The surface this binder covered was built mostly from loops, on an NlpC/P60 family protein from Stoquefichus. It offered a mixture of charged side chains, exposed backbone groups and small nonpolar patches, and the binder lying across it was a helical miniprotein of 68 residues. Every structure and binding effect described here was computed, not measured.

The target sequence, possibly one domain of the protein: MKVNDFIAKAKEIEKMKTKYQLGKFMNSKTSDGTYLVDCSGLVKGILWGYPEKGKYGNNDIPDINANTMIKKCSQVTTDFKKLKPGWLVWMEGHIGIYVGDGVVIESSPKWKGCVQKSYPRGCAVANTKKLNERTWTQCGCFDKYIKY

The starting binder: QEITEAEYELVFNYRQALARGRVRELGLPDSPRLRELYQRLRTAESSEELAIQQQMLAEIRRLRAAAQ

This is the structural model for those sequences.
């Protein structure tokens, strides 16, 4: 998958109804059409082609979690001045997608709620300015699986 | 057994405090068992994560009850 398609898909999913659930990658949805996805499930789910024409393990992309994803990145750094669109941002047990302009798209329980000024209501996948108001600890280029 | 989003966030916050060495600074209770579970979770495969998180949740609740 080309990095611009990866970013575009993340932005498309951010506009959908999503809910956080461990072990999900948009492979299932609730009866009201809300897609279930965890943090690493957003990344690998996009690369597998979910929620639409996805296939588990498509393109030889393994079923890996956030801590394994950052280990498989190249150019891993704590220096966020090097961060580029389509890189992954990581903290212990959690991963997100940097889409440029200070914006991260991530799936987290943090994004549920009745009213979100910066996020869709009831969305688990969201973005905020200032890298989602989180202290990410590393970032890296996921170029083993994404063509930058 | 699943965990709620609030329970996940409780475990996640401890996980961050442990990863950053801020447990004492934040006044959080601690134990050898919690640190062992944390180390297992750091290297766990996706299929193992929920079970370890449930054990961490139980240990966190035990520590908070003992501190009262």
């Amino acid at each position: 998958m080309k990095v611009n398609d990866f970013i575009a898909k993340a932005k498309e999913i951010e506009k959908m109804k999503t809910k956080y659930q461990l072990g999900k990658f948009m492979n299932s949805k609730t009866s009201d059409g809300t897609y279930l996805v965890d943090c690493s499930g957003l990344v690998k789910g996009i690369l597998w082609g979910y929620p639409e024409k996805g296939k588990y393990g498509n393109n030889d992309i393994p079923d890996i979690n956030a801590n394994t994803m950052i280990k498989k990145c190249s150019q891993v750094t704590t220096d966020f001045k090097k961060l580029k669109p389509g890189w992954l941002v990581w903290m212990e047990g959690h991963i997100g997608i940097y889409v440029g302009d200070g914006v991260v798209i991530e799936s987290s329980p943090k994004w549920k709620g009745c009213v979100q000024k910066s996020y869709p209501r009831g969305c688990a996948v969201a973005n905020t300015k200032k890298l989602n108001e989180r202290t990410w600890t590393q970032c890296g280029c996921f170029d083993k699986y994404i063509k930058y | 057994q699943e965990i709620t989003e609030a329970e996940y966030e409780l475990v996640f916050n401890y996980r961050q405090a442990l990863a950053r060495g801020r447990v004492r600074e934040l006044g959080l209770p601690d134990s050898p068992r919690l640190r062992e579970l944390y180390q297992r979770l750091r290297t766990a495969e996706s299929s193992e994560e929920l079970a370890i998180q449930q054990q961490m949740l139980a240990e966190i609740r035990r520590l908070r009850a003992a501190a009262q």

At the start, the binder's first helix ran past the target's Tyr20, Pro109, His94 and Glu92, while a later stretch, from binder Arg42 to Glu49, met the target's Asn65 and Asn67. Each step was made on the running best and compared with it.

We began with S46V in the binder's fourth helix, where Ser46 only grazed the target's Lys44, Asp63, Ile64 and Asn65. Introduced into this binder, S46V was a predicted improvement for binding. Valine settled against Asp63, Ile64 and Asn65, its branched side chain probably filling space that serine had left open. This became the running best.

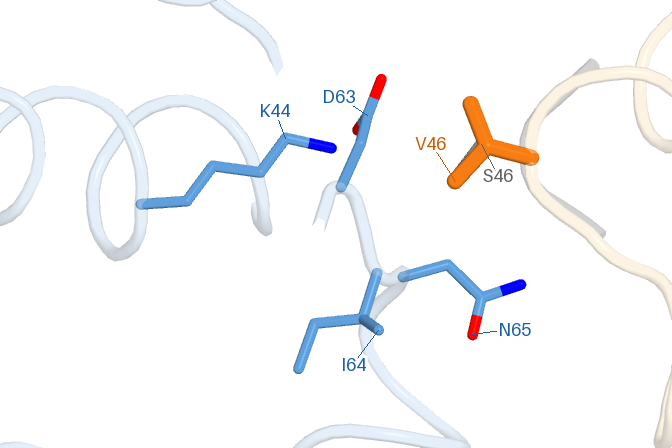
S46V beside target Lys44, Asp63, Ile64 and Asn65, with the old side chain in gray, the new one in orange and target residues in blue. The close-ups each come from a single predicted structure, whose polar contacts are dashed; the text counts only contacts that most of the models share.

Next came F12M in the first helix, where the binder's Phe12 rested against target Met91 and His94. For this binder, F12M was predicted to hinder binding. Methionine touched Gly93 instead, and although binder Gln16 gained contact with target Glu92, a flexible chain seemed a poor substitute for a broad, rigid ring. Phe12 stayed.

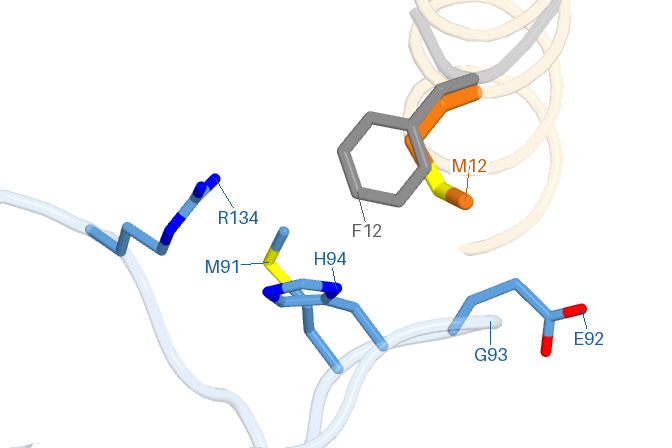
F12M among target Met91, Gly93 and His94.

The mutation E9D shortened the binder's Glu9, which lay against target Pro109. In the mutant, predicted target binding was diminished. Aspartate kept the charge but hardly reached the proline, so the missing methylene may have mattered, as may aspartate's weaker taste for helices. We kept glutamate.

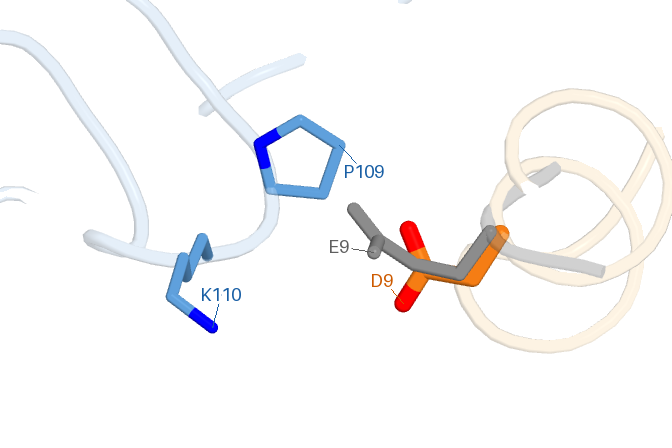
E9D near target Pro109 and Lys110.

With F12R, a positive charge replaced the binder ring that lay on target Met91 and His94. The modelled interface was likely far worse than that of the running best. No reliable bound arrangement emerged, so there were no contacts to read. Presumably a charged group was ill suited to a spot that an aromatic ring had covered, and the mutation was dropped.

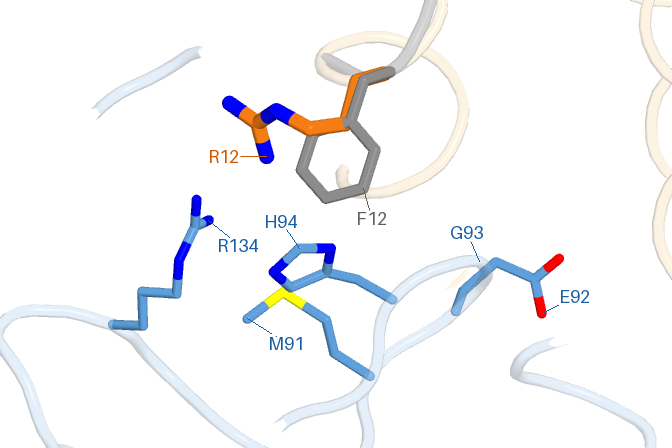
F12R laid onto the earlier design's pose, with target Met91, His94 and Arg134.

The following step combined I3L, Y8Q and R20Q. The binder's Ile3 had no lasting target contact, its Tyr8 hydrogen-bonded to target Tyr20 and leaned on both that ring and Pro109, and its Arg20 bonded to the backbone of target Thr135. So here was the deal with this variant: it was predicted to bind the target better.

The backbone of Leu3 now hydrogen-bonded to target Gln21. Gln8 lay along Tyr20 and Gln21 and bonded to the backbone of Leu22, while Gln20 only brushed Thr135. Elsewhere, binder Glu5 gained contact with target Lys19, binder Phe12 gained Pro109 and Lys110, and binder Glu9 eased off Pro109. The first helix seemed to have found a better seat, though no single mutation could take the credit. All three were carried into the new running best.

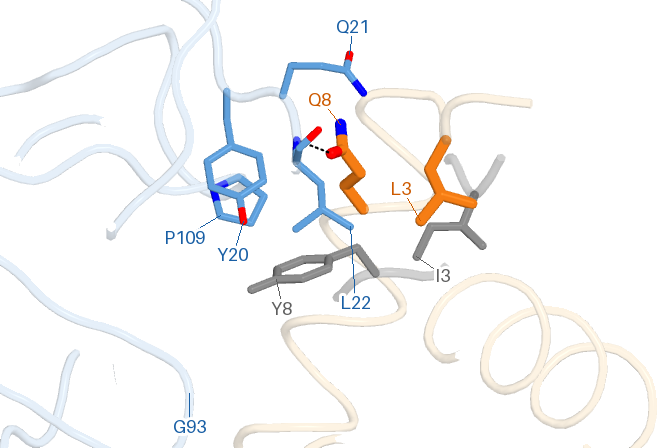
Y8Q and I3L with target Tyr20, Gln21, Leu22 and Pro109.

Q8N then trimmed the binder's Gln8, with its contacts to target Tyr20, Gln21 and Leu22. The mutation was a predicted setback for binding. Asparagine held on to Tyr20 alone, which suggested that the same amide on a shorter stalk could not reach the Leu22 backbone. Gln8 remained.

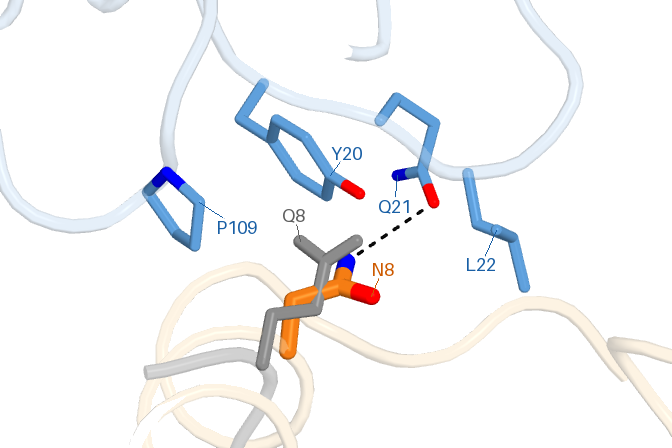
Q8N beside target Tyr20, Gln21 and Leu22.

E2R, E45D and E49P arrived together. On the binder, Glu2 formed a salt bridge with target Lys24, Glu45 skimmed target Asn65, and Glu49 both touched and hydrogen-bonded to that asparagine. The trio was predicted to hinder binding severely. The variant could not be placed on the target with confidence, and we set it aside. Reversing a charge beside a lysine and putting proline into a helix were both plausible causes, but this step could not separate them.

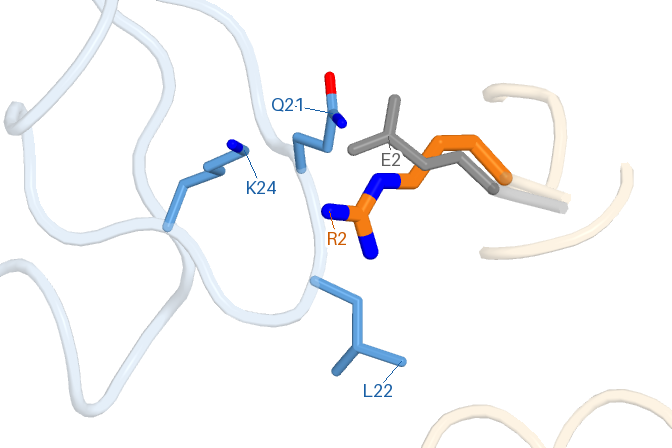
E2R near target Gln21, Leu22 and Lys24.

Then came E2T, E5D and R42Q. The binder's Glu2 and Glu5 paired with target Lys24 and Lys19, respectively, while its Arg42 paired with Glu92 and bonded through its backbone to Asn67. In this mutant, computed binding was greatly diminished. Thr2 only grazed Gln21 and Leu22, Asp5 lay against Lys112, and Gln42 made just a hydrogen bond to Glu92. Binder Gln8 also lost its bond to Leu22, and Phe12 lost Pro109 and Lys110. Three salt bridges had vanished at once, probably a shared cost, and none of the mutations was kept.

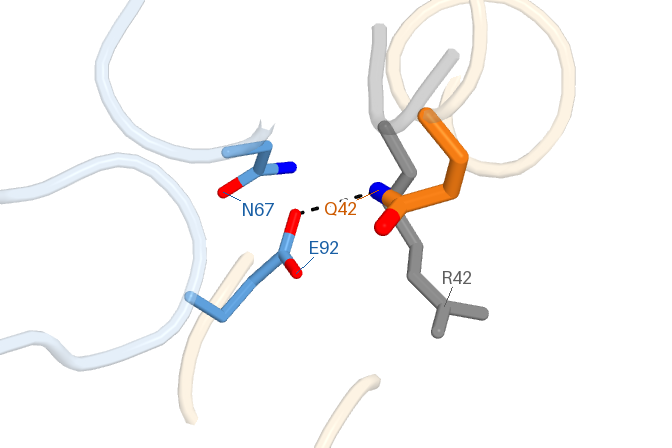
R42Q with target Asn67 and Glu92.

Another step joined Q8H, F12R and E45P. Binder Gln8 held the target's Tyr20 to Leu22 stretch, Phe12 by now sat among His94, Pro109, Lys110 and Arg134, and Glu45 lightly touched Asn65. The predicted interface was likely much poorer than that of the running best. No trustworthy pose was found, and the set was dropped. F12R had done similar damage alone, so it may have sufficed here, leaving us little to conclude about the other two.

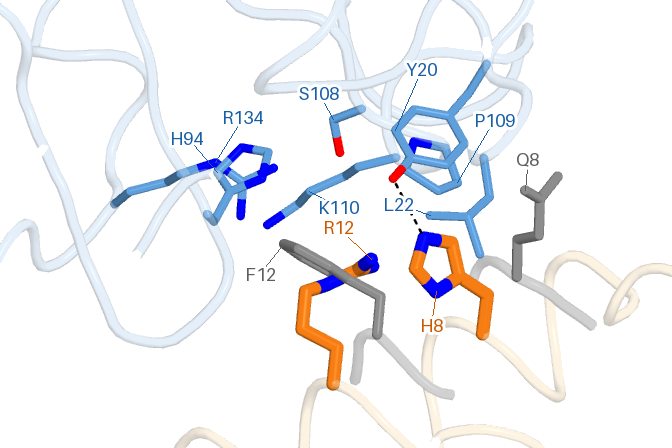
F12R and Q8H with target Tyr20, Leu22, His94, Pro109, Lys110 and Arg134.

A19Y put a large ring where the binder's small Ala19 met target Glu92. This variant was expected to bind the target worse. Tyrosine still touched Glu92, and binder Glu5 picked up Pro109, but Gln8 lost its bond to Leu22 and Phe12 lost Pro109 and Lys110. Bulk at this point may have nudged the whole helix out of its seat. Alanine stayed.

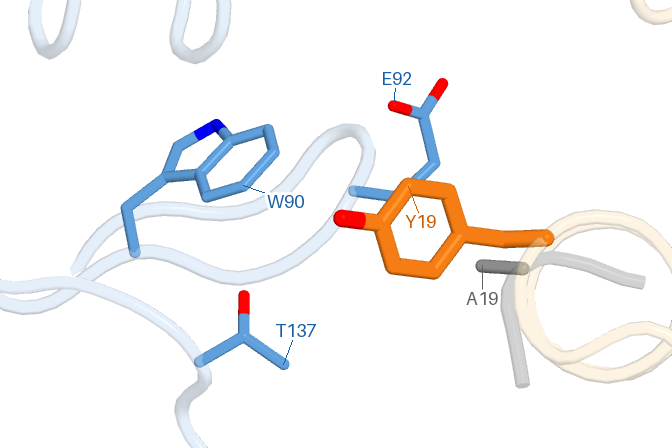
A19Y near target Trp90, Glu92 and Thr137.

In the fourth helix, L50Y replaced the binder's Leu50, which nestled against target Leu22. Introduced into this binder, it was a large predicted setback. Tyrosine still lay against Leu22, so the contacts did not explain the loss, though the ring may have fitted less comfortably. It was not retained.

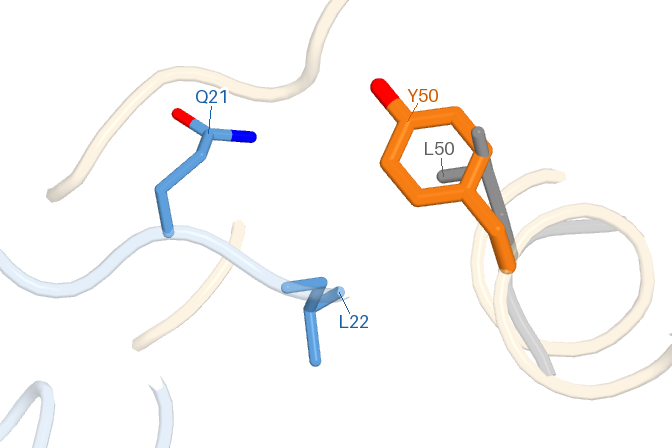
L50Y beside target Gln21 and Leu22.

L50Q put a polar side chain into the same leucine-to-leucine contact. It was predicted to hinder binding. Glutamine scarcely reached target Leu22, and binder Phe12 lost Lys110 while Glu5 gained Lys112. Taken with the tyrosine result, this suggested a site suited to a compact, nonpolar side chain, and Leu50 remained.

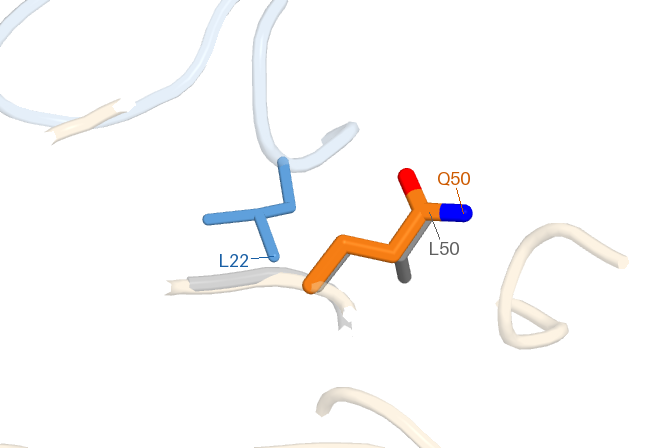
L50Q next to target Leu22.

E9T, A19G and L50F were tried as a group. Binder Glu9 was brushing target Pro109 and Lys110, Ala19 touched Glu92, and Leu50 touched Leu22. The mutant's predicted binding was sharply diminished. Thr9 grazed Pro109, Gly19 had no lasting contact, Phe50 stayed on Leu22, and binder Phe12 lost Lys110. Glycine and threonine could have weakened the first helix, and the ring at position 50 recalled the tyrosine, but the blame could not be divided. We left all three behind.

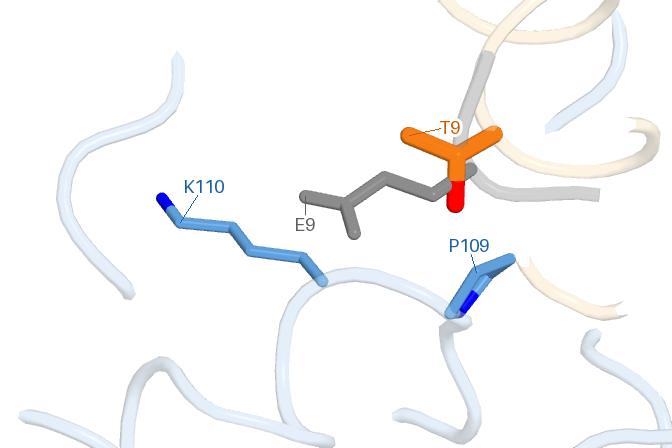
E9T near target Pro109 and Lys110.

Q8F returned a ring to the binder position where glutamine lay along target Tyr20 and Gln21 and bonded to Leu22. The computed interface was likely far worse than that of the running best. Phenylalanine leaned on Tyr20 and Pro109, much as the original tyrosine had, and had no group to make the backbone bond. Binder Glu5 lost its contact with Lys19, and Phe12 lost Pro109 and Lys110. A ring here probably took room at Pro109 that Phe12 could otherwise use. Glutamine was kept.

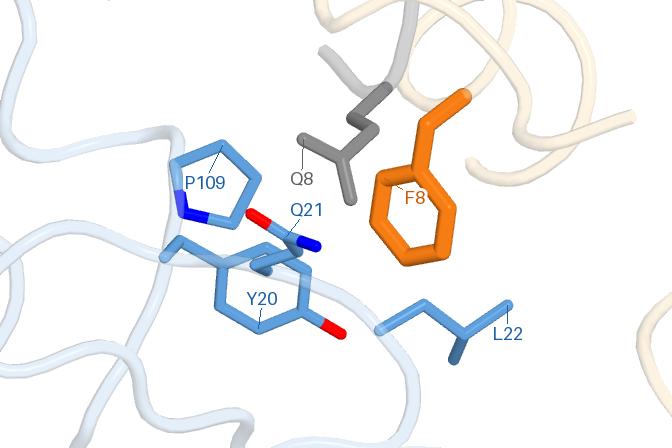
Q8F among target Tyr20, Gln21, Leu22 and Pro109.

We then came to E5K, E9Y and Q20V. Binder Glu5 had its salt bridge to target Lys19, while Glu9 made only glancing contact with Pro109 and Lys110, as did Gln20 with Thr135. Here was the deal with this variant: it was predicted to bind much worse. Lys5 bonded to the backbone of target Trp111, Tyr9 lay against Pro109 and Lys110, and Val20 had no stable contact. Binder Glu2 gained a bond to Gln21, while Phe12 lost Lys110. The new contacts may not have repaid a charge reversal among the target's lysines, although that mutation was never isolated. The set was dropped.

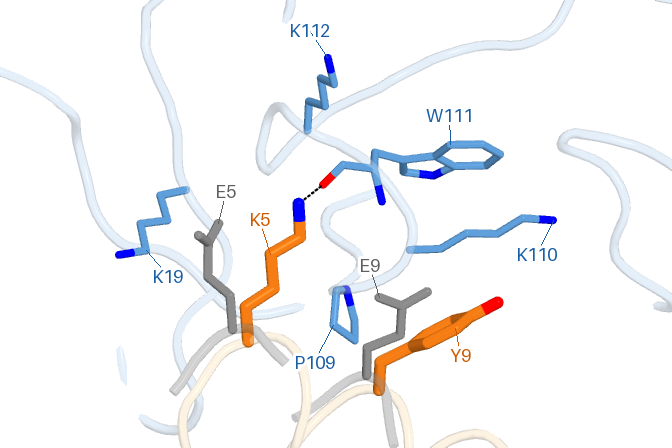
E5K and E9Y with target Lys19, Pro109, Lys110 and Trp111.

L3P, E9K and F12L changed the binder's Leu3, whose backbone bonded to target Gln21, its Glu9 at the edge of Pro109 and Lys110, and its Phe12 between those residues, His94 and Arg134. Together they were a major predicted setback. The modelling settled on no dependable complex. Proline lacks a backbone NH, lysine brought positive charge near Lys110, and leucine lacked the ring, so any of them could have contributed. None went forward.

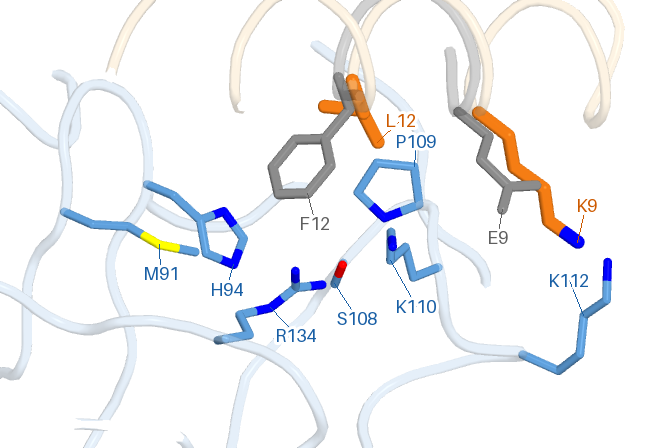
F12L and E9K laid onto the earlier design's pose, with target His94, Pro109, Lys110 and Arg134.

V46S restored serine where the binder's Val46 sat against target Asp63, Ile64 and Asn65. For this binder, it was predicted to hinder binding greatly. Serine hydrogen-bonded to the backbone of Asn65, but the snug contact was gone, and binder Phe12 lost Pro109 and Lys110 as well. As with S46V, filling this spot appeared to matter more than offering it a polar group. Valine stayed.

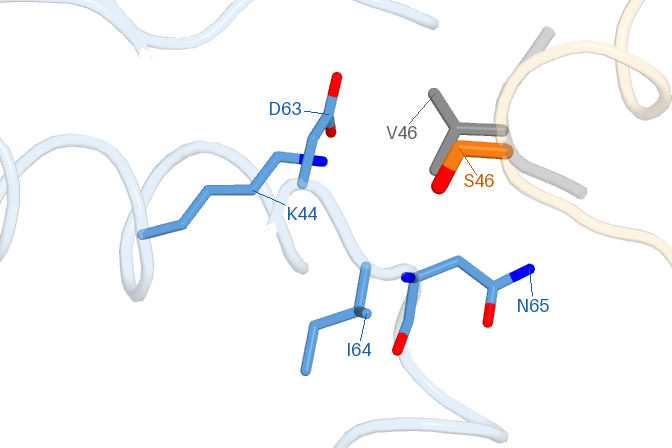
V46S beside target Asp63, Ile64 and Asn65.

E49M replaced the binder's Glu49, which lay against target Asn65 and hydrogen-bonded to it. In the mutant, predicted binding was heavily diminished, and no convincing pose emerged. Methionine had similar length but no carboxylate, so the polar interaction was probably what counted. Glu49 was retained.

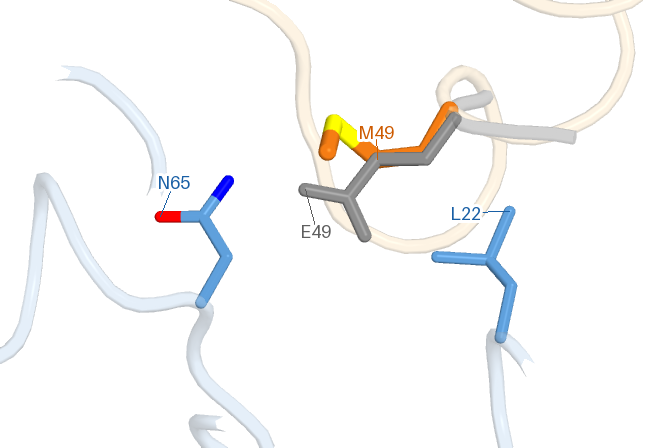
E49M near target Leu22 and Asn65.

The best design overall was therefore the one carrying S46V, I3L, Y8Q and R20Q. It was predicted to bind far better than the start, and its interface was modelled with confidence.

The final binder: QELTEAEQELVFNYRQALAQGRVRELGLPDSPRLRELYQRLRTAEVSEELAIQQQMLAEIRRLRAAAQ

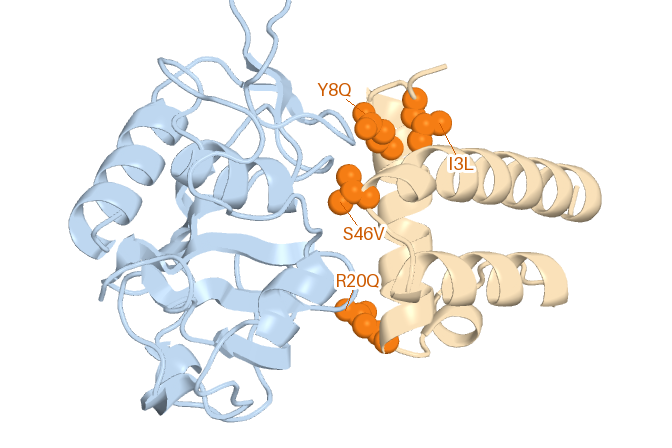
The whole final complex, with the target in pale blue, the binder in pale orange and the side chains that differ from the start as orange spheres.

So what did this target want? The predictions favored an aromatic ring at binder position 12, among target His94, Pro109, Lys110 and Arg134, and a glutamine at position 8, long enough to reach the Leu22 backbone and slim enough to leave Pro109 free. They favored compact nonpolar side chains elsewhere: valine at 46 against Asp63 to Asn65, leucine at 50 against Leu22, and alanine at 19 beside Glu92. Glutamate was preferred at 49, bonding to Asn65, and over aspartate at 9. The salt bridges from binder Glu2, Glu5 and Arg42 to target Lys24, Lys19 and Glu92 also looked worth keeping, though they were only ever changed in groups.

The predictions argued against methionine or arginine at 12, phenylalanine or asparagine at 8, tyrosine at 19 or 50, glutamine at 50, serine at 46 and methionine at 49. More tentatively, they discouraged prolines at the interface and positive charges facing the target's lysines.